# Designing a minibinder against an actinomycete histidine kinase-like protein

Target, a histidine kinase-like protein from Actinomycetes (possibly a single domain): MPVVRFGFSPAPVHVRTARLVASSVAQQAPLPGELLSEVRQATGEACSRAVVRHRRFGISDLVRMQLTIGAHFVAEVADFAPVTSTQLRDVSPDPADLTTQTADDDTLTEEVALTLLAGLVTDLQVIEAPDGIGSIVRMSWPL

Starting binder, 77 residues: SMFIAVFAEVEPGEGEDPGPYRRNLEVIVRGRPALVRSLIAALRQRAEEATDPQLRRLVRALAEALARKFEEALRRQ

Computed backbone of the complex, before any changes:
């Protein structure tokens, strides 16, 4: 089963590289052309969120993306930031929910990113590490 | 199945902290040689299509590093 792992320092330029890697691997699976733009956008949002989280918490560890070609094309983006309890409680932007979180700009940006991902990718999971350090955004497309 | 790994130190961009960036980028690929070859070709093409010079340079460097590891792996077979 083909696997590509891509690790990068938390810088915005690497998000654009990760998008290119993800869509290039998806093309080899192959995913149809109309789904390639969905892969590019979804991995970009997931990687951008991970970069923001690493920078917010001063984490120098690499953001890690794993791409797997099997019965599904699976993209997983791992960050090593502390887990917050609100990450996918409600993916719809509800003004009442947003106002009760009293978040700064970075926290609001993270919530918007998850909301966008939920609208782009039907098969989306956020998997939080049991020890409270790290989370994985898992996205999959049927082949 | 072929297994290749690339660990690249990418020079910091203008104004970036040079601290831990010496291991900024890593790629591990497992798959059949035909898939690895096609991925390298796709990355080369995407590099030349990029209009941002920094992005083009990074993707080109990644593609060439993978190509070097791919050729090394073929010589052992």
């Amino acid at each position: 089963m083909p696997v590509v792992r891509f690790g990068f320092s938390p810088a915005p330029v690497h998000v654009r590289t990760a998008r290119l890697v993800a869509s290039s691997v998806a093309q080899q699976a192959p995913l149809p052309g109309e789904l390639l733009s969905e892969v590019r956008q979804a991995t970009g949002e997931a990687c951008s969120r991970a970069v923001v989280r690493h920078r917010r918490f001063g984490i120098s560890d690499l953001v890690r993306m794993q791409l797997t070609i099997g019965a599904h094309f699976v993209a997983e983006v791992a960050d090593f930031a502390p887990v917050t309890s609100t990450q996918l409680r409600d993916v719809s932007p509800d003004p009442a929910d947003l106002t009760t979180q009293t978040a700064d700009d970075d926290t609001l940006t993270e919530e918007v990113a998850l909301t966008l991902l939920a609208g782009l990718v039907t098969d989306l999971q956020v998997i939080e590490a049991p020890d409270g350090i790290g989370s994985i955004v898992r996205m999959s497309w049927p082949l | 199945s072929m297994f290749i790994a690339v660990f690249a130190e990418v020079e910091p961009g203008e104004g970036e902290d040079p601290g831990p960036y010496r291991r900024n980028l890593e790629v591990i690929v497992r798959g059949r040689p035909a898939l690895v070859r096609s991925l390298i070709a796709a990355l080369r093409q995407r590099a030349e299509e990029a209009t941002d010079p920094q992005l083009r340079r990074l993707v080109r460097a990644l593609a060439e590093a993978l190509a070097r590891k791919f050729e090394e792996a073929l010589r052992r077979q």

The binder's second strand pairs with a target strand running from Val3 toward Ser9, while its two helices rest against the target helix carrying Val13, Leu20 and Val25. All structures and outcomes here come from a prediction model and may not reflect real binding.

## 1. Candidate N24F

N24F: probably a far worse binder. Binder Asn24, on the pairing strand, makes a backbone hydrogen bond with target Ser9. Phenylalanine instead lies against target Phe8, His14 and Thr17, the bond disappears and the pose shifts. The ring may be too bulky to preserve the pairing.

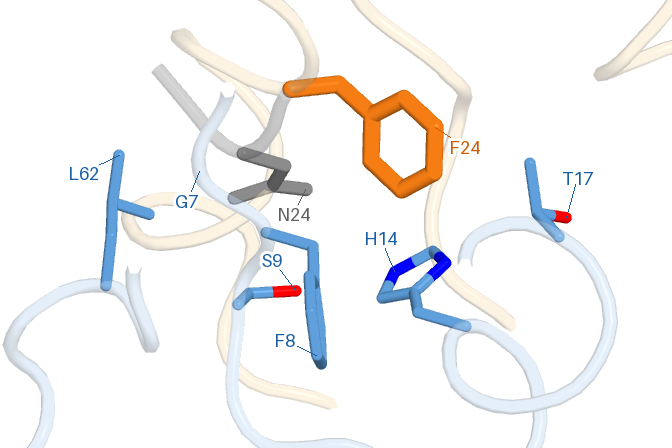
N24F near target Phe8, Ser9, His14 and Thr17, with the old side chain gray, the new one orange and target residues blue. Throughout, dashed lines are the polar contacts of just the one model drawn; the description keeps to bonds found in a majority of the models.

## 2. Candidate E26N

Relative to the running best, E26N is predicted to disfavor complex formation. Binder Glu26 rests on target Leu62 and forms a salt bridge with target Arg64. Shorter, neutral asparagine hydrogen-bonds to the target's Gly7 backbone but gives up both interactions, apparently a poor exchange.

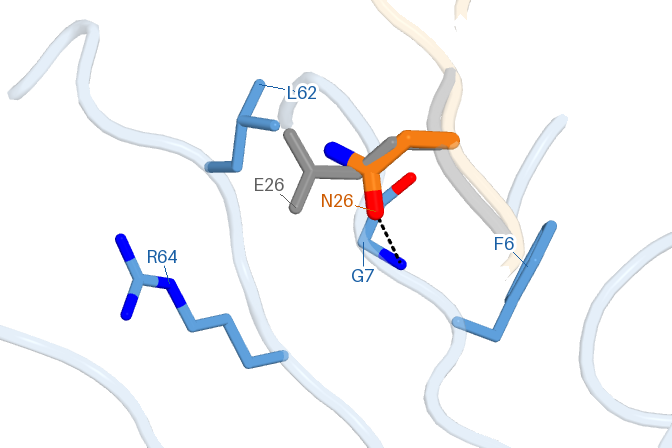
E26N with target Gly7, Leu62 and Arg64.

## 3. Candidate E26D

The binder bearing E26D is modelled to engage the target far less tightly than the running best. Aspartate keeps the salt bridge to target Arg64 but leaves Leu62. The pose shifts, and binder Asn24 loses its backbone bond to target Ser9. Charge alone seems insufficient without glutamate's reach.

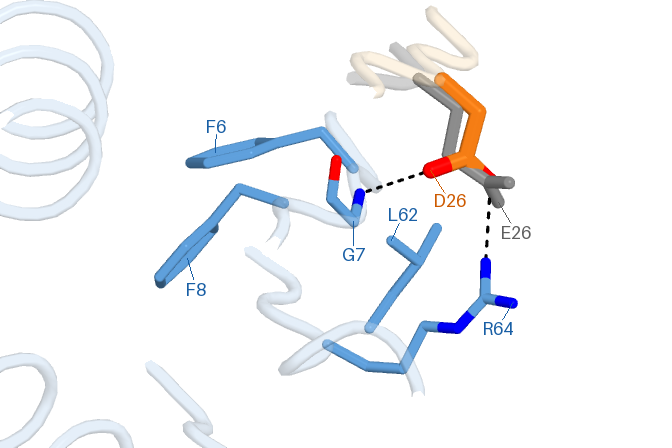
E26D with target Gly7, Leu62 and Arg64.

## 4. Candidate I28M, S38T, L55A, L62H

With I28M, S38T, L55A and L62H, predicted affinity falls far below the running best. The replacements span the binder's pairing strand and both helices, including Leu55, which covered target Arg16, Thr17 and Leu20. The model cannot place this variant reliably, and no single replacement can be blamed.

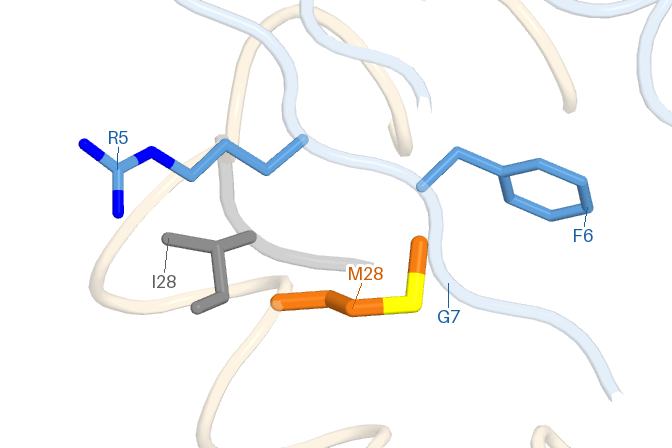
I28M near target Arg5, Phe6 and Gly7, with the variant laid onto the earlier pose.

## 5. Candidate E16Q, S38T, L39I, V59K

E16Q, S38T, L39I and V59K: probably a much worse binder. Of these binder residues, only Leu39 had substantial contact, with target Ser24 and Val25. Branching there, or a charge at helical position 59, could disturb packing, but the pose is too uncertain to say.

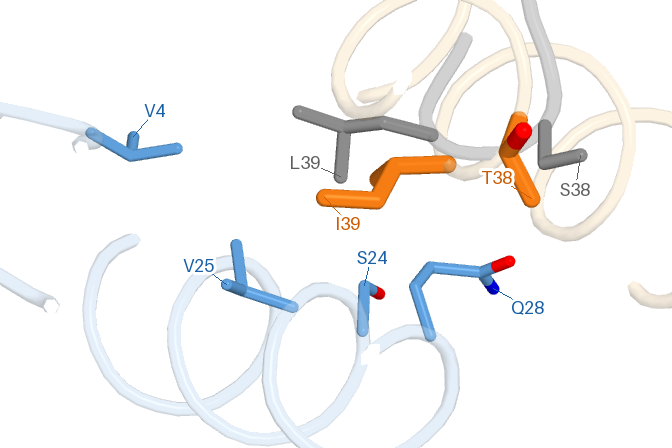
L39I and S38T near target Ser24, Val25 and Gln28, with the variant laid onto the earlier pose.

## 6. Candidate F3E, G19A, I28T, L58A

Relative to the running best, F3E, G19A, I28T and L58A together are expected to favor complex formation. Binder positions 3 and 19 have no lasting target contact. Threonine at 28, well suited to a strand, keeps the backbone bond to target Arg5, while alanine at 58 gives up packing on target Val13. New hydrogen bonds join binder Arg22 to target Ser9 and binder Ser38 to target Gln28. Credit cannot be divided, and all four replacements enter the new running best.

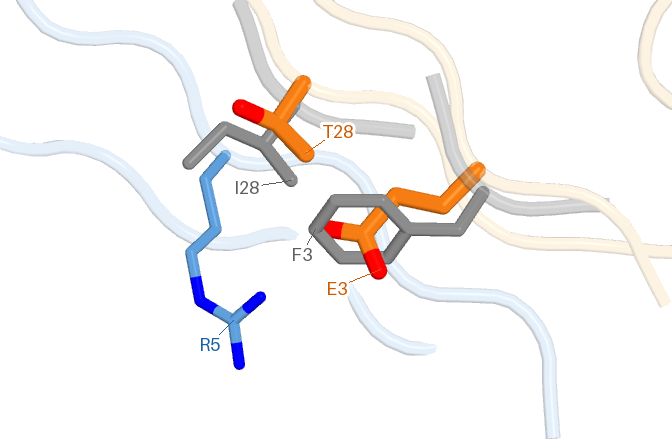
I28T and F3E, with target Arg5.

## 7. Candidate R30F

The binder bearing R30F is predicted to engage the target about as tightly as the running best. Phenylalanine keeps this strand position's backbone bond to target Val3 and removes a positive charge near target Arg5. Any relief may be offset by binder Ser38 losing its bond to target Gln28. Arginine stays.

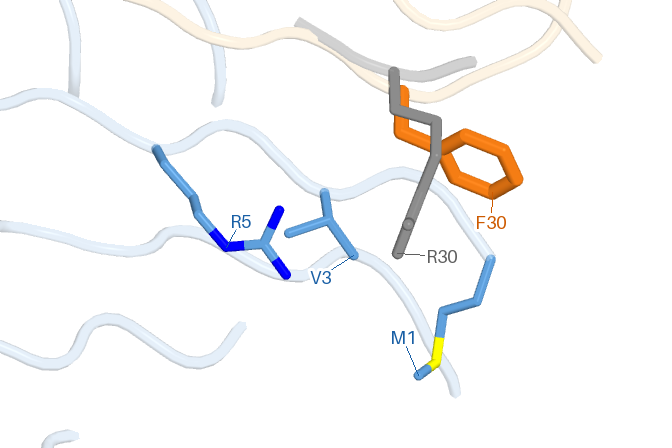
R30F with target Met1, Val3 and Arg5.

## 8. Candidate R30D

For R30D, computed affinity is greatly diminished versus the running best. The backbone bond to target Val3 survives and binder Leu35 gains target Gln28, but no salt bridge to target Arg5 appears. The contacts do not explain the drop; aspartate's low strand propensity might.

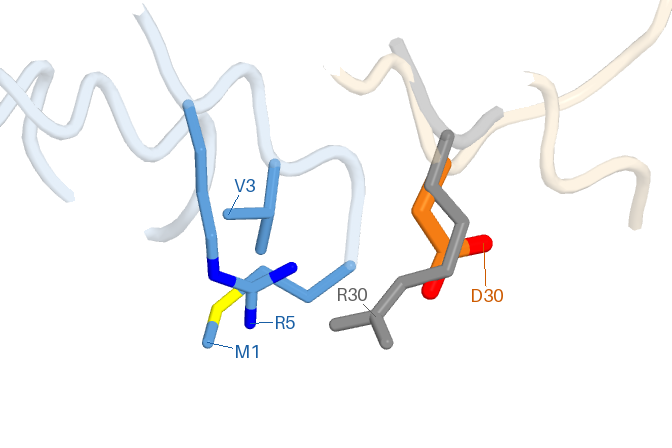
R30D with target Met1, Val3 and Arg5.

## 9. Candidate E16R, L35I, L39E, A42I

E16R, L35I, L39E and A42I: probably a far weaker binder. Binder position 16 stays clear of the target. On the first helix, Ile35 retains target Pro2 and Ile42 gains target Ser24, Gln27 and Gln28, but Glu39 only grazes target Val25, where leucine sat snugly. Hydrogen bonds to target Ser9 also go. A charge on this hydrophobic patch is a plausible cause, though not an isolated one.

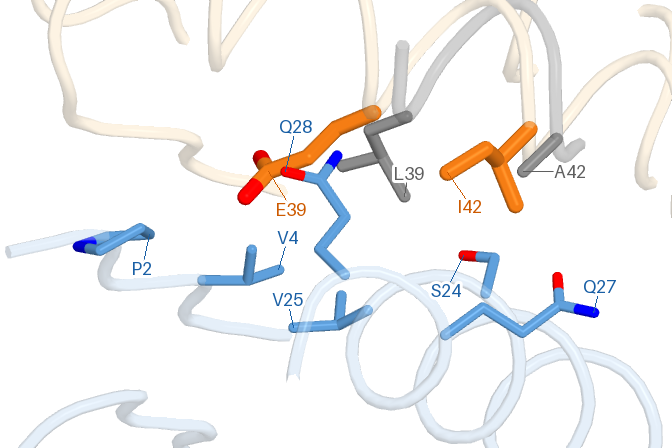
L39E and A42I with target Ser24, Val25, Gln27 and Gln28.

## 10. Candidate E26I

Compared with the running best, E26I seems to disfavor complex formation in the model. Isoleucine keeps the backbone bond to target Gly7 and the packing on Leu62, but cannot form a salt bridge with Arg64. Binder Arg22 and Asn24 also lose hydrogen bonds to target Ser9. The site appears to need both length and negative charge.

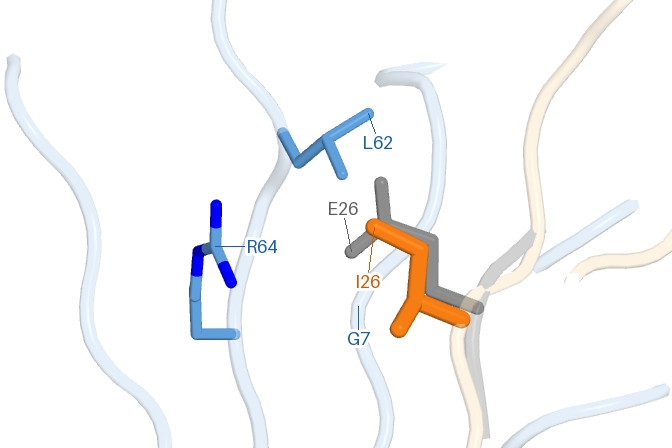
E26I with target Gly7, Leu62 and Arg64.

## 11. Candidate E16R

Carrying E16R alone, the binder is expected to hold the target about as tightly as the running best. Neither side chain at this loop position contacts the target steadily, which probably explains the tolerance, although binder Val10 leaves target His14 and binder Arg22 leaves target Ser9. Glutamate stays.

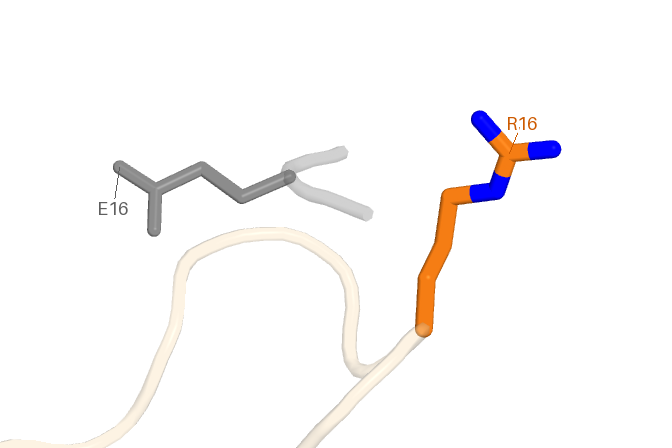
E16R, with the old binder laid onto the new pose and no target residue close enough to draw.

## 12. Candidate L25I

With L25I, predicted affinity is essentially retained from the running best. Both isomers pack from the pairing strand against target Phe6 and His14, so either hydrophobic shape seems to serve. Leucine stays.

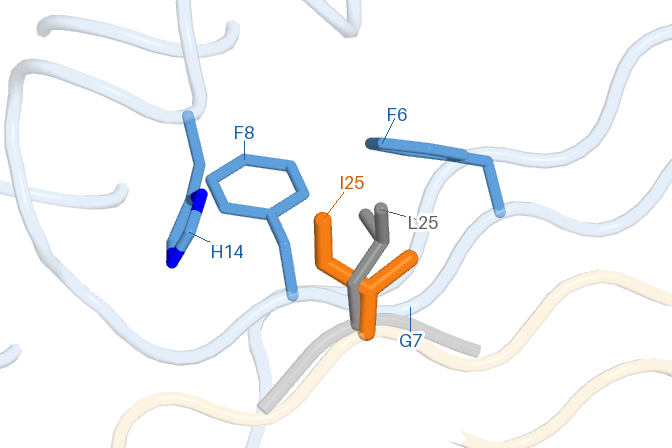
L25I with target Phe6 and His14.

## 13. Candidate L55A

L55A: probably a better binder. On the binder's second helix, leucine touched target Arg16 and Leu20; alanine keeps only Arg16. Binder Leu39 gains target Gln28 and binder Ala42 gains target Ser24, while some contacts at target Ser9 and Pro10 lapse. Less bulk may let the first helix settle closer. This becomes the running best, and shows that L55A need not be harmful despite its presence in candidate 4.

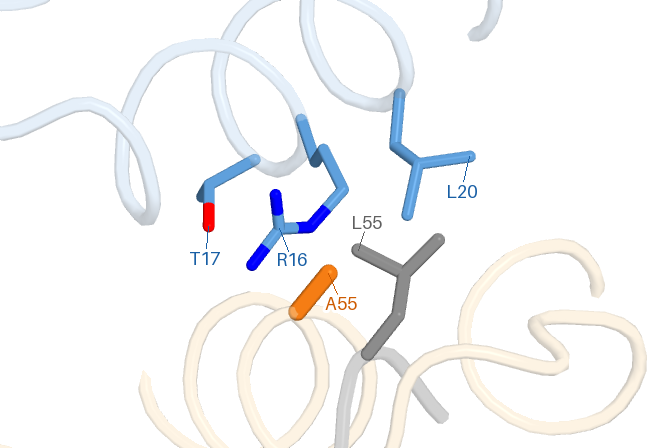
L55A with target Arg16, Thr17 and Leu20.

## 14. Candidate A5R, N24M, R32D, A50L

Relative to the running best, A5R, N24M, R32D and A50L are predicted to disfavor complex formation strongly. Binder positions 5 and 32 make no steady contact, and Met24 preserves the backbone bond to target Ser9. Binder Leu50 and Arg46 gain target Leu20, but binder Glu26 leaves target Leu62, and binder Ser38 and Leu39 leave target Gln28. The gains evidently do not compensate, and the responsible replacement is unclear.

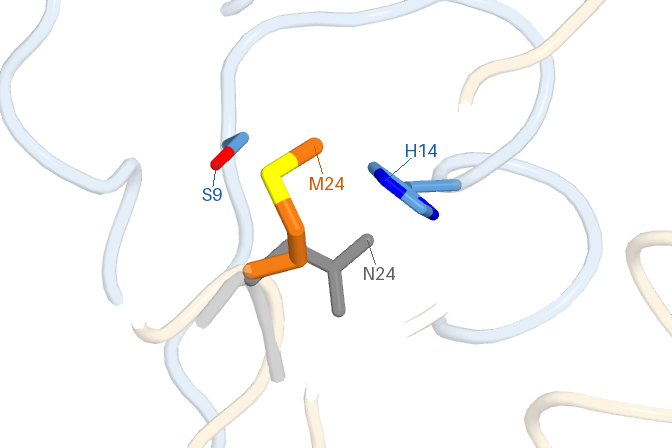
N24M with target Ser9 and His14.

## 15. Candidate R30F

The binder bearing R30F, now alongside L55A, is modelled to engage as tightly as the running best, or nearly so. The bond to target Val3 is unchanged, as one might expect of a main-chain interaction. Arginine stays.

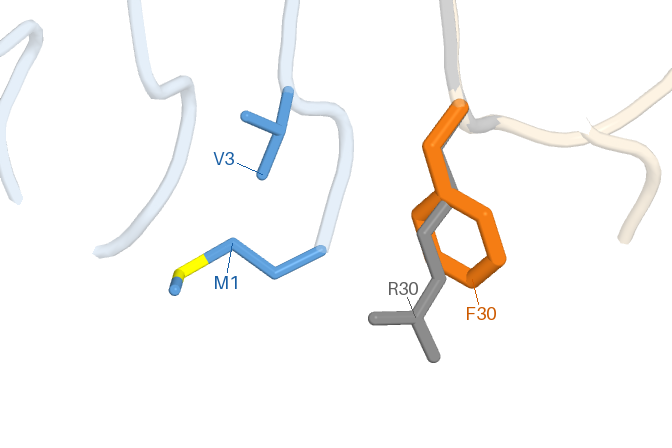
R30F with target Met1 and Val3.

## 16. Candidate V27Y

For V27Y, predicted affinity drops sharply from the running best. Binder Val27, in the middle of the pairing strand, touches target Phe6; tyrosine reaches target Val4 and Val21 as well. Despite the wider contact, a large ring with a hydroxyl probably fits poorly among these hydrophobic side chains.

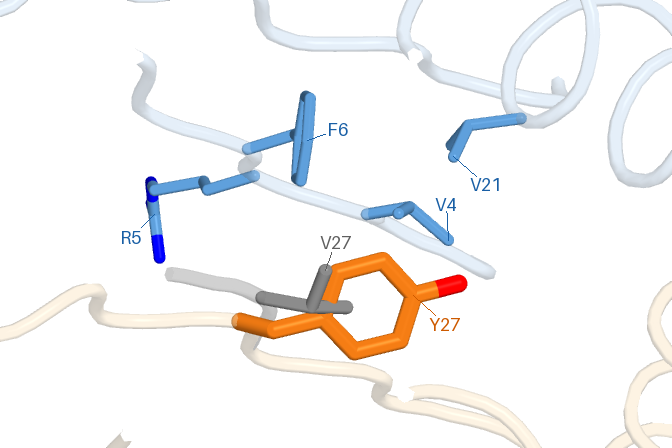
V27Y with target Val4, Phe6 and Val21.

## 17. Candidate L62I

L62I: probably a neutral change for binding. Binder Leu62, on the second helix, rests against target Phe6, whereas isoleucine only brushes it, and binder Tyr21 picks up target Ser9. Close packing from this position seems dispensable. Leucine stays.

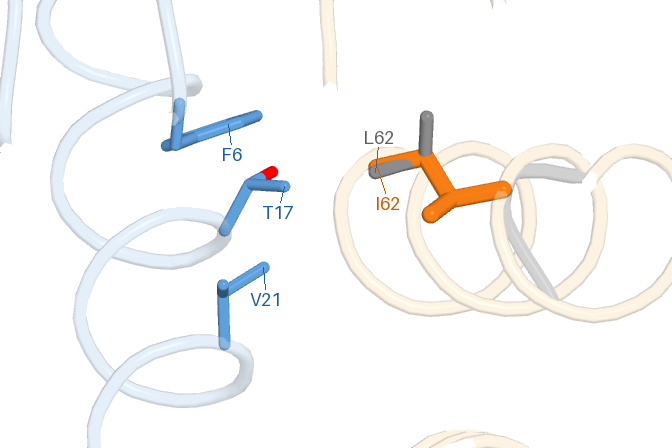
L62I with target Phe6, Thr17 and Val21.

## 18. Candidate S38T

Relative to the running best, S38T is expected to favor complex formation. Threonine keeps serine's hydrogen bond from the first helix to target Gln28 and adds packing on target Ser24 and Gln28, plausibly through its extra methyl. The pose shifts: binder Tyr21 gains target Pro10 and Arg55, and binder Asn24 regains a bond to target Ser9, while binder Val27, Leu35 and Leu39 lose target Phe6, Pro2 and Ser24, respectively. S38T is carried forward, though it featured in unsuccessful candidates 4 and 5.

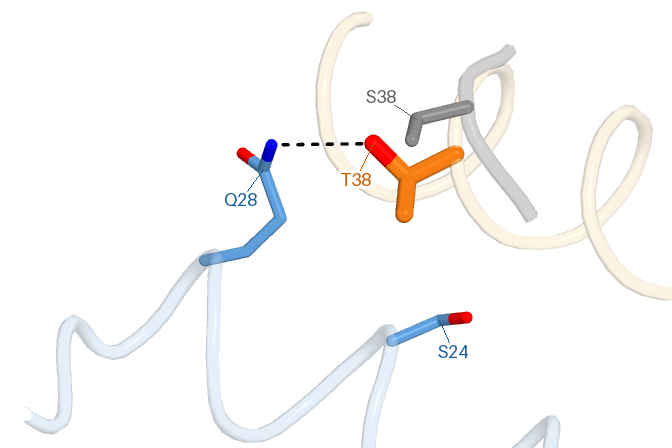
S38T with target Ser24 and Gln28, the old binder laid onto the new pose.

## The final design and the target's preferences

The best design overall combines F3E, G19A, I28T, S38T, L55A and L58A. It is predicted to bind far better than the start, with a confidently modelled interface.

Final sequence: SMEIAVFAEVEPGEGEDPAPYRRNLEVTVRGRPALVRTLIAALRQRAEEATDPQARRAVRALAEALARKFEEALRRQ

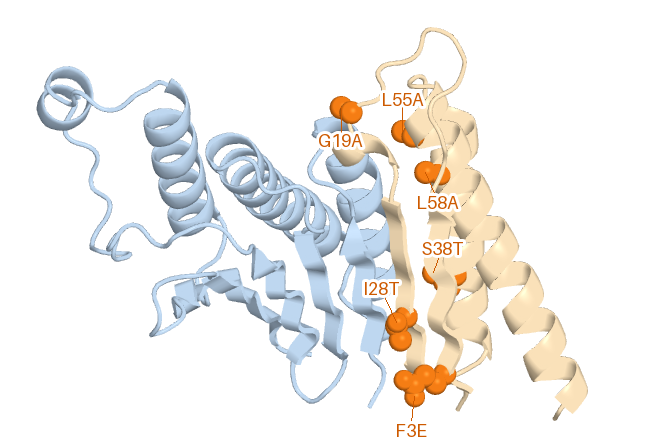
The final complex, with the target pale blue, the binder pale orange and side chains that differ from the start as orange spheres.

The predictions favor an intact strand pairing, with binder positions 24, 26, 28 and 30 bonded to the backbone of target Ser9, Gly7, Arg5 and Val3. Glutamate suits position 26, as the only residue tried that meets both target Leu62 and Arg64. Position 25 accepts leucine or isoleucine against target Phe6, and position 30 accepts arginine or phenylalanine.

On the binder's helices, the model favors threonine at 38, bonding to and packing on target Gln28, and a small residue at 55, which ends up beside target Val13. Binder Leu35 and Leu39 cover target Val4, Val21 and Val25, so hydrophobic side chains seem appropriate there, although neither was varied alone.

The predictions argue against phenylalanine at binder position 24, tyrosine at 27, aspartate at 30, and a shorter or uncharged side chain at 26. Added bulk often brings new contacts without improving predicted binding; this surface appears to prefer modest side chains that leave the strands paired and let the helices sit close.